A nanobody against a Trichostrongylidae metallo-beta-lactamase domain protein

We start with a nanobody of 121 residues, set against metallo-beta-lactamase domain-containing protein 1 from Trichostrongylidae, possibly just one domain of it. Every structure and binding outcome here is computed rather than measured.

Here is the target: IILYYIILYYIILHYTVGTISIDVPLKGSANQTNDGRYNFVATITLIQDGGKNILVDTGLGTDINGRMQLMNALEKHDLVPPNVDVVVTTHGHPDHAGGVHDFPDAVHYQGWYIHHHTTFNLSSLFEGDRHPLTENVHLMRSAGHSSDDVAVVVNDEKTMGTVIVAGDTFMRREDLDYPMMWKPLSANETEQARSRRNLICEAAWIIPGHGSPFQVTRQMRVQFRC

And here is the starting nanobody, numbered sequentially along its chain: QVQLVETGGGLVQPGGSLRLSCAASGFIFSSYVAGWARQVPGKGLEWVSYINTDGSTDYQDSVKGRFTISRDNAKSTVYLQMNSLKPEDTAVYYCATLAVPPLGSPGKLSWGQGTQVTVSS

Folding the sequences together gives this model.
Amino acid sequence: IILYYIILYYIILHYTVGTISIDVPLKGSANQTNDGRYNFVATITLIQDGGKNILVDTGLGTDINGRMQLMNALEKHDLVPPNVDVVVTTHGHPDHAGGVHDFPDAVHYQGWYIHHHTTFNLSSLFEGDRHPLTENVHLMRSAGHSSDDVAVVVNDEKTMGTVIVAGDTFMRREDLDYPMMWKPLSANETEQARSRRNLICEAAWIIPGHGSPFQVTRQMRVQFRC
Amino acid sequence: QVQLVETGGGLVQPGGSLRLSCAASGFIFSSYVAGWARQVPGKGLEWVSYINTDGSTDYQDSVKGRFTISRDNAKSTVYLQMNSLKPEDTAVYYCATLAVPPLGSPGKLSWGQGTQVTVSS
């Protein structure tokens, strides 16, 4: 009986999250090795809305094990690379953009550019702050960590509320408390601080570029003067 | 084996000064951001200051103008000069470092063991 309820709870949790699905095939991390070096993994997020499959970031091109983990996670969703309709690259650093070649037939978004194969167009981000992707998913400008960072906003008001895939606008939960974790890496600290405030004030949940998803608390909203 | 060892804490009267040092070993110090955080009694950790690899600095508002962070890469050491100390500066001060890869995101903070600073009349 207890096992039955655990299984039923698990099924309900995974199948009652409305028509939208959010999974994190590769949870970002950064770990120091015993010899003082670092292993870096950027977050990869899979969003499914209205029959569209949206992948946010693609990992590091030389990370063979990370690529295998991504492909295995897609397979668990009954997906192969041609089934990914949209790839969003939050910014152009190698650990976020390195696997775009695995999805050559997707529509790719980076900065304010849209491209399919070699054909390029501009998104609404060229002149504004937002660009729609699907009914419940849109892009938002979040520049500052680099010159043209993009966040992905997922409106899931029935379950989790607004979930924002932040890229490196937020590296991890702890960078809210320790500015040394993000400011030294920022291309424009003032712009990134504005972007960070905009994301915190809108989100119920943040998926950071190099850490676990975290819930936005009332205290965080006060800290950012929402 | 990454190690950070803080020294220079102690008891000081309000208005006094202390200089904290943090000796780093087990990594190439010049490639890391270094900084200080403090644990005030009854509160969580709060950041105090950091110094980037290029020598640029930042400070929490409550210590600006009173505290100065510096680094000596040849000695693998970061310093915190604390002047005009107030009772509210009483805390355990922790040294922290963070790798700054050329194009990547930062790792987790590495922490020292802490040094007690007590400011009391």

The binder sits against two neighbouring surfaces. Its V33, W47, Y50, N52, L98, L109 and W111 gather around the target's largely helical stretch from Y178 to P184, while its D58 forms a salt bridge with the target's K183. CDR3 also reaches across to the second surface, laying A99 on the target's Y38, P101 on F40, L103 on H93 and P94, and S105 on H210. Each trial makes one or two swaps in the best design so far, which we call the template.

Trial 1. With Y to I at position 50 and N to L at position 52, both in CDR2, the target is predicted to be engaged far worse than by the template. The binder's Y50 lies across the target's P179, M180, K183 and P184, and N52 rests on P184. The variant cannot be placed reliably, so we have no new contacts to read. Isoleucine may be too small to replace the ring, but we cannot separate the two swaps.

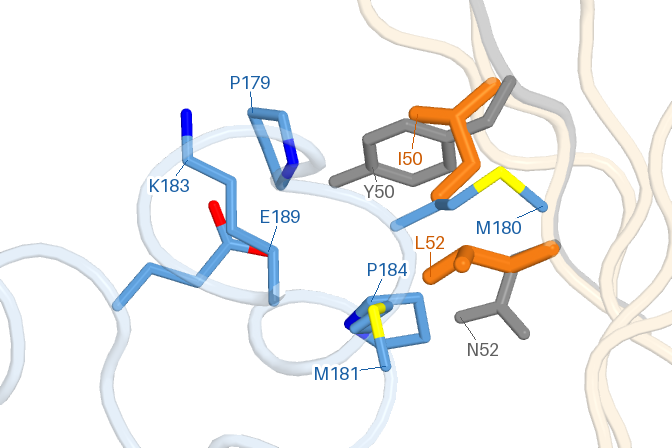
Y to I at position 50 and N to L at position 52, laid onto the template's pose near the target's P179, M180, K183 and P184, with old side chains gray, new ones orange and target residues blue. In every panel, a dashed line is a polar contact in that particular model; the text goes by what most predictions agree on, which may be fewer bonds.

Trial 2. Next is A to W at position 99, in CDR3, and this variant is predicted to bind less strongly than the template. The alanine packs against the target's Y38. An indole could offer that ring more surface, yet no dependable pose emerges. Perhaps the loop, as it stands, cannot accommodate the bulk.

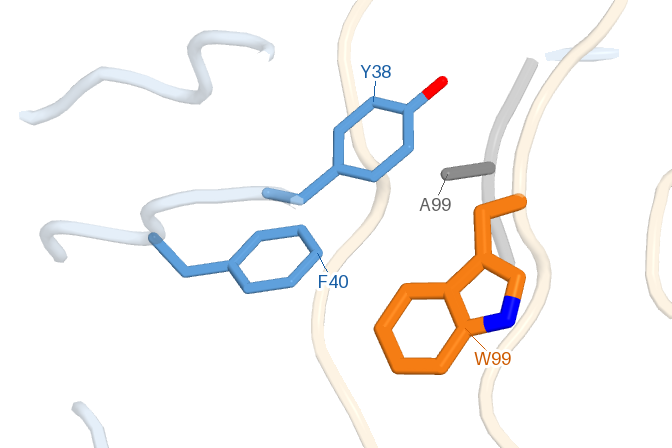
A to W at position 99, with the target's Y38 and F40.

Trial 3. We compare G to V at position 107 with the template, and its computed binding is far worse. This CDR3 glycine only grazes the target's A30, Y38, F40 and M181, and the valine variant has no clear placement. The loop may need glycine's backbone freedom, or there may be no room for a side chain.

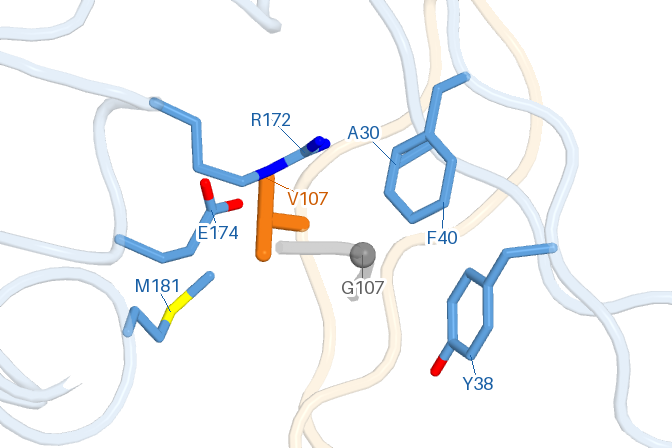
G to V at position 107, laid onto the template's pose near the target's A30, Y38, F40, R172 and M181.

Trial 4. For G to R at position 107 with S to T at position 110, the predicted outlook for binding is strongly negative. Like the glycine, the binder's S110 makes only glancing contact, in its case with the target's Q32 and Y38. Again the pose is uncertain. Given the valine result, we suspect position 107, though this pair cannot settle it.

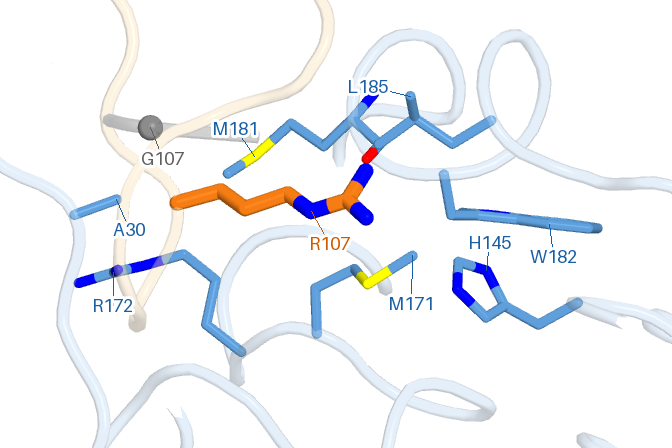
G to R at position 107, laid onto the template's pose near the target's A30, M171, R172 and M181.

Trial 5. With G to A at position 26, in CDR1, the target is predicted to be engaged about as well as before. The glycine brushes the target's D35 and G36, and the alanine keeps no consistent contact, as we might expect at the rim. Elsewhere, the binder's S105 gains a hydrogen bond to the target's D95. We keep the template.

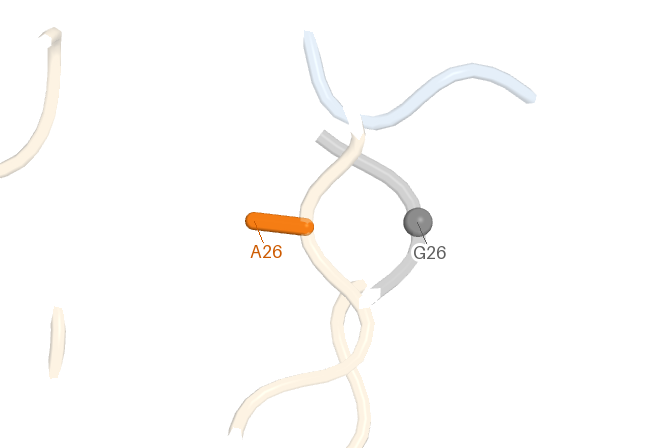
G to A at position 26, with no target residue close enough to draw.

Trial 6. Now take G to R at position 107 alone: the variant is predicted to bind far less strongly than the template. It has no trustworthy pose to set beside the glycine's light contacts. So arginine is enough for a large loss without the threonine. Since a small nonpolar side chain and a long charged one fare alike, losing glycine itself is probably the trouble.

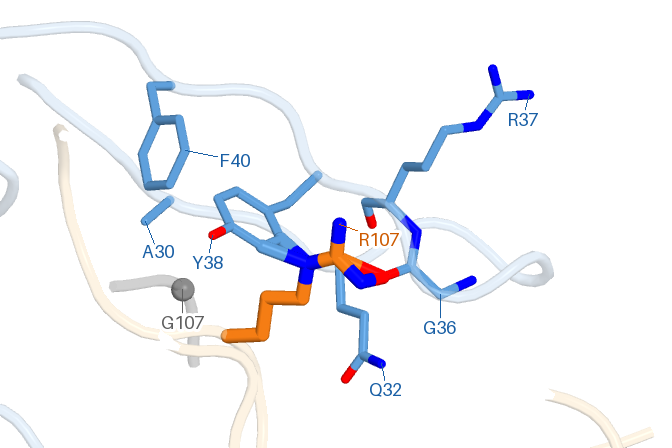
G to R at position 107, with the target's A30, Q32, Y38 and F40.

Trial 7. A to M at position 99 and L to W at position 109 go in together, and computed binding is far worse than the template's. The binder's A99 meets the target's Y38, while L109 nestles against Y178, M180 and M181. Both replacements are larger and might crowd the interface, but with no settled pose and no single swaps to compare, we cannot blame either one.

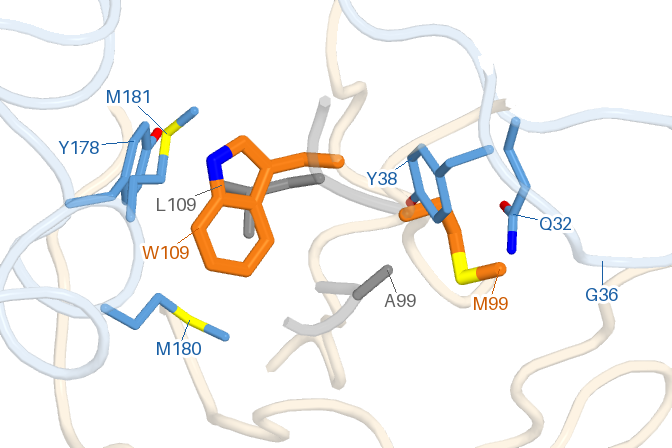
A to M at position 99 and L to W at position 109, laid onto the template's pose near the target's Y38, Y178, M180 and M181.

Trial 8. For L to V at position 98, in CDR3, the predicted outlook is positive. Leucine touches the target's M180 and M181, whereas valine touches only M180, and the binder's L103 loses its packing on the target's P94. Those losses do not explain a gain. Possibly the shorter, branched side chain lets the loop settle more comfortably. This variant becomes the template.

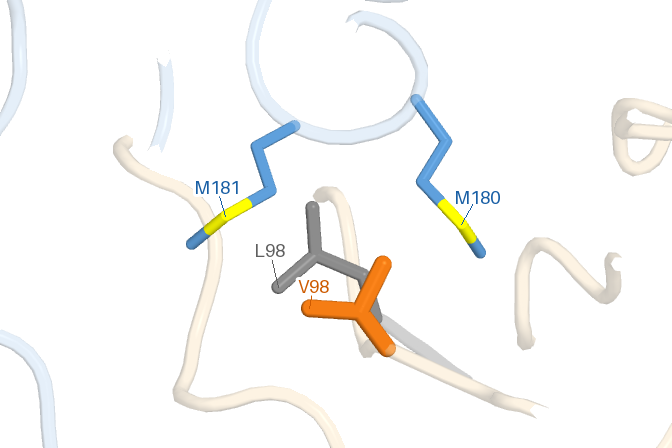
L to V at position 98, with the target's M180 and M181.

Trial 9. With S to H at position 105, the target is predicted to be engaged worse than by the new template. Serine here packs on the target's F40 and H210. Histidine keeps both, adds packing on D95, and hydrogen bonds to D95, D168 and H210. Meanwhile the binder's L103 regains P94, and its Y32 trades a hydrogen bond to the target's Q32 for packing on Y38. The richer contacts do not account for the outcome, though burying a larger polar group may carry a cost.

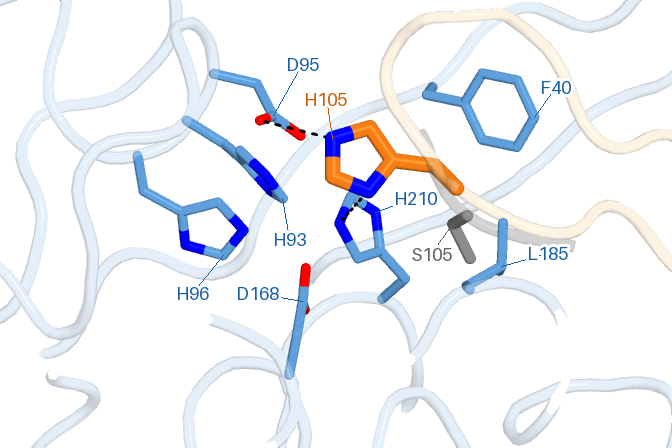
S to H at position 105, with the target's F40, D95, D168 and H210.

Trial 10. We try V to Y at position 98, and the variant is predicted to bind less strongly than the template. Valine rests on the target's M180, while the tyrosine variant cannot be positioned with confidence. With valine ahead of both leucine and tyrosine, we infer that space here is limited.

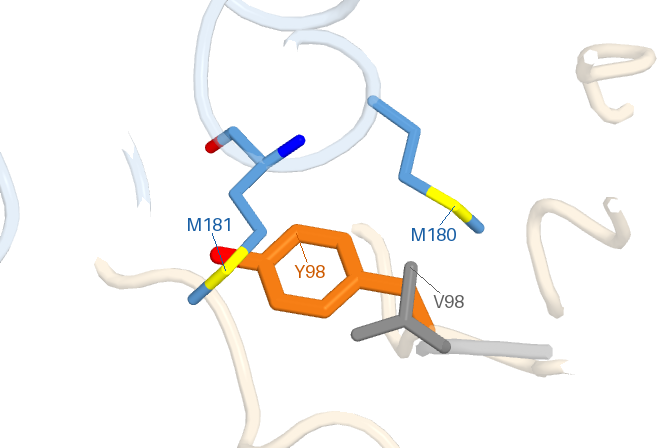
V to Y at position 98, with the target's M180 and M181.

Trial 11. Set against the template, Y to R at position 50 gives far worse computed binding. We give up the ring spanning the target's P179, M180, K183 and P184, and get no reliable pose in return. Arginine may be repelled by K183, but the simpler reading, which also fits the isoleucine pair in trial 1, is that this patch suits a broad aromatic face.

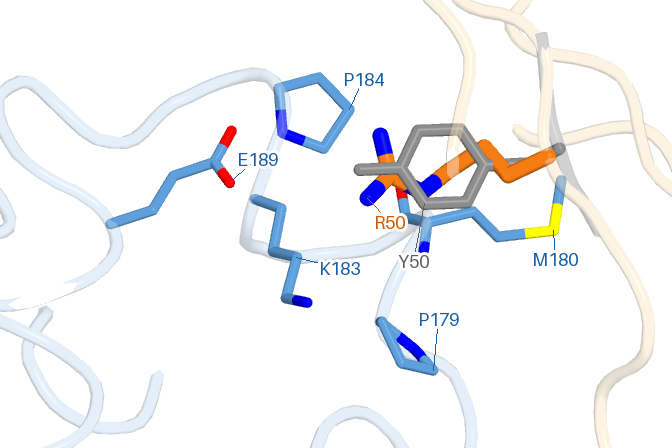
Y to R at position 50, laid onto the template's pose near the target's P179, M180, K183, P184 and E189.

Trial 12. For A to K at position 34, in CDR1, the predicted outlook is roughly neutral. Both side chains only skim the target's M180, so the added length and charge seem to matter little to the interface. The template stays.

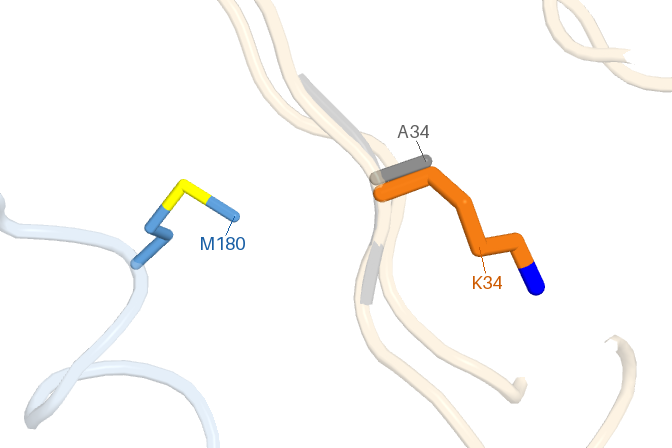
A to K at position 34, with the target's M180.

Trial 13. With A to L at position 96 and K to Q at position 108, both in CDR3, the target is predicted to be engaged better than by the template. Leucine, like alanine, packs on the target's M180. The lysine lies just within reach of the target's R172, whereas glutamine hydrogen bonds to the backbone of A30. The binder's W47 gains contact with M180 as V98 and L109 lose it, and V33 comes away from P184. More nonpolar surface and one less positive charge near R172 could both help, but neither swap is isolated. We carry both forward.

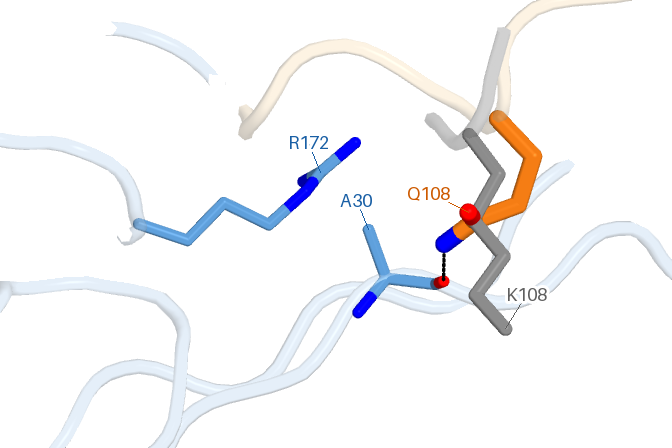
K to Q at position 108, with the target's A30 and R172.

Trial 14. We return to S to H at position 105 on this template, and the variant is predicted to bind less strongly. Serine now packs on the target's F40 and H210 and hydrogen bonds to R172. Histidine keeps F40 but exchanges the others for packing and hydrogen bonding with D95. The binder's V33 regains P184, and Q108 bonds to the target's N31. Losing R172 cannot explain trial 9 as well, so the likelier common thread is that the smaller residue fits better.

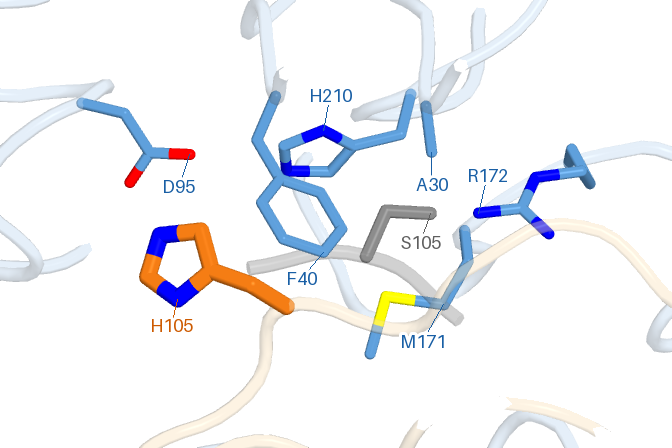
S to H at position 105, with the target's F40, D95, R172 and H210.

Trial 15. We also revisit A to W at position 99, and its computed binding is better than the template's. Alanine reaches only the target's Y38, while tryptophan packs against Y38 and F40, a natural match for an aromatic ring. The binder's V33 picks up P184, Y50 picks up K183 and V98 picks up M180, as W47 lets go of M180. This same swap lost ground in trial 2, so the intervening changes at positions 96, 98 and 108 presumably let the loop accommodate it. We keep it.

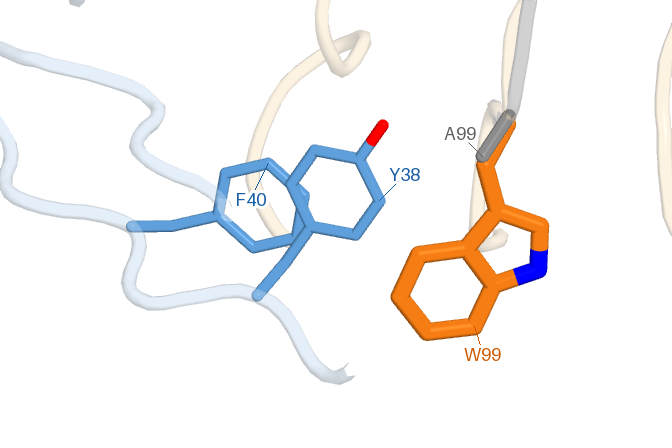
A to W at position 99, with the target's Y38 and F40.

That gives us the best design overall, carrying L96, V98, W99 and Q108. It has a confidently modelled interface and is predicted to bind far better than the start.

Its sequence is: QVQLVETGGGLVQPGGSLRLSCAASGFIFSSYVAGWARQVPGKGLEWVSYINTDGSTDYQDSVKGRFTISRDNAKSTVYLQMNSLKPEDTAVYYCLTVWVPPLGSPGQLSWGQGTQVTVSS

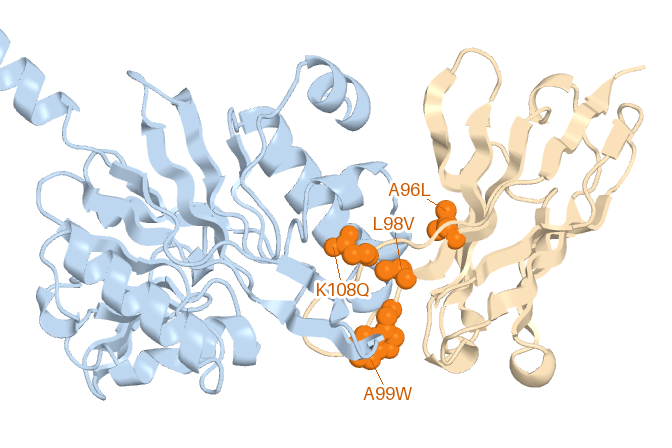
The whole final complex, with the target pale blue, the binder pale orange and the side chains that differ from the start as orange spheres.

So what does this target want? The predictions favor nonpolar cover for its stretch from Y178 to P184: an aromatic Y50 on the binder, a compact V98, and L96 and L109 beside the methionines, with D58 paired to the target's K183. They favor tryptophan at binder position 99 against the target's Y38 and F40, but only in the reworked CDR3. Near the target's R172, they favor a small serine at 105, glycine at 107 and, tested only together with L96, a neutral glutamine at 108. Binder positions 26 and 34 appear indifferent to the swaps tried. The predictions argue against replacing G107, giving up the ring at 50, or putting bulk at 98 or 105, even when the larger residue brings more hydrogen bonds.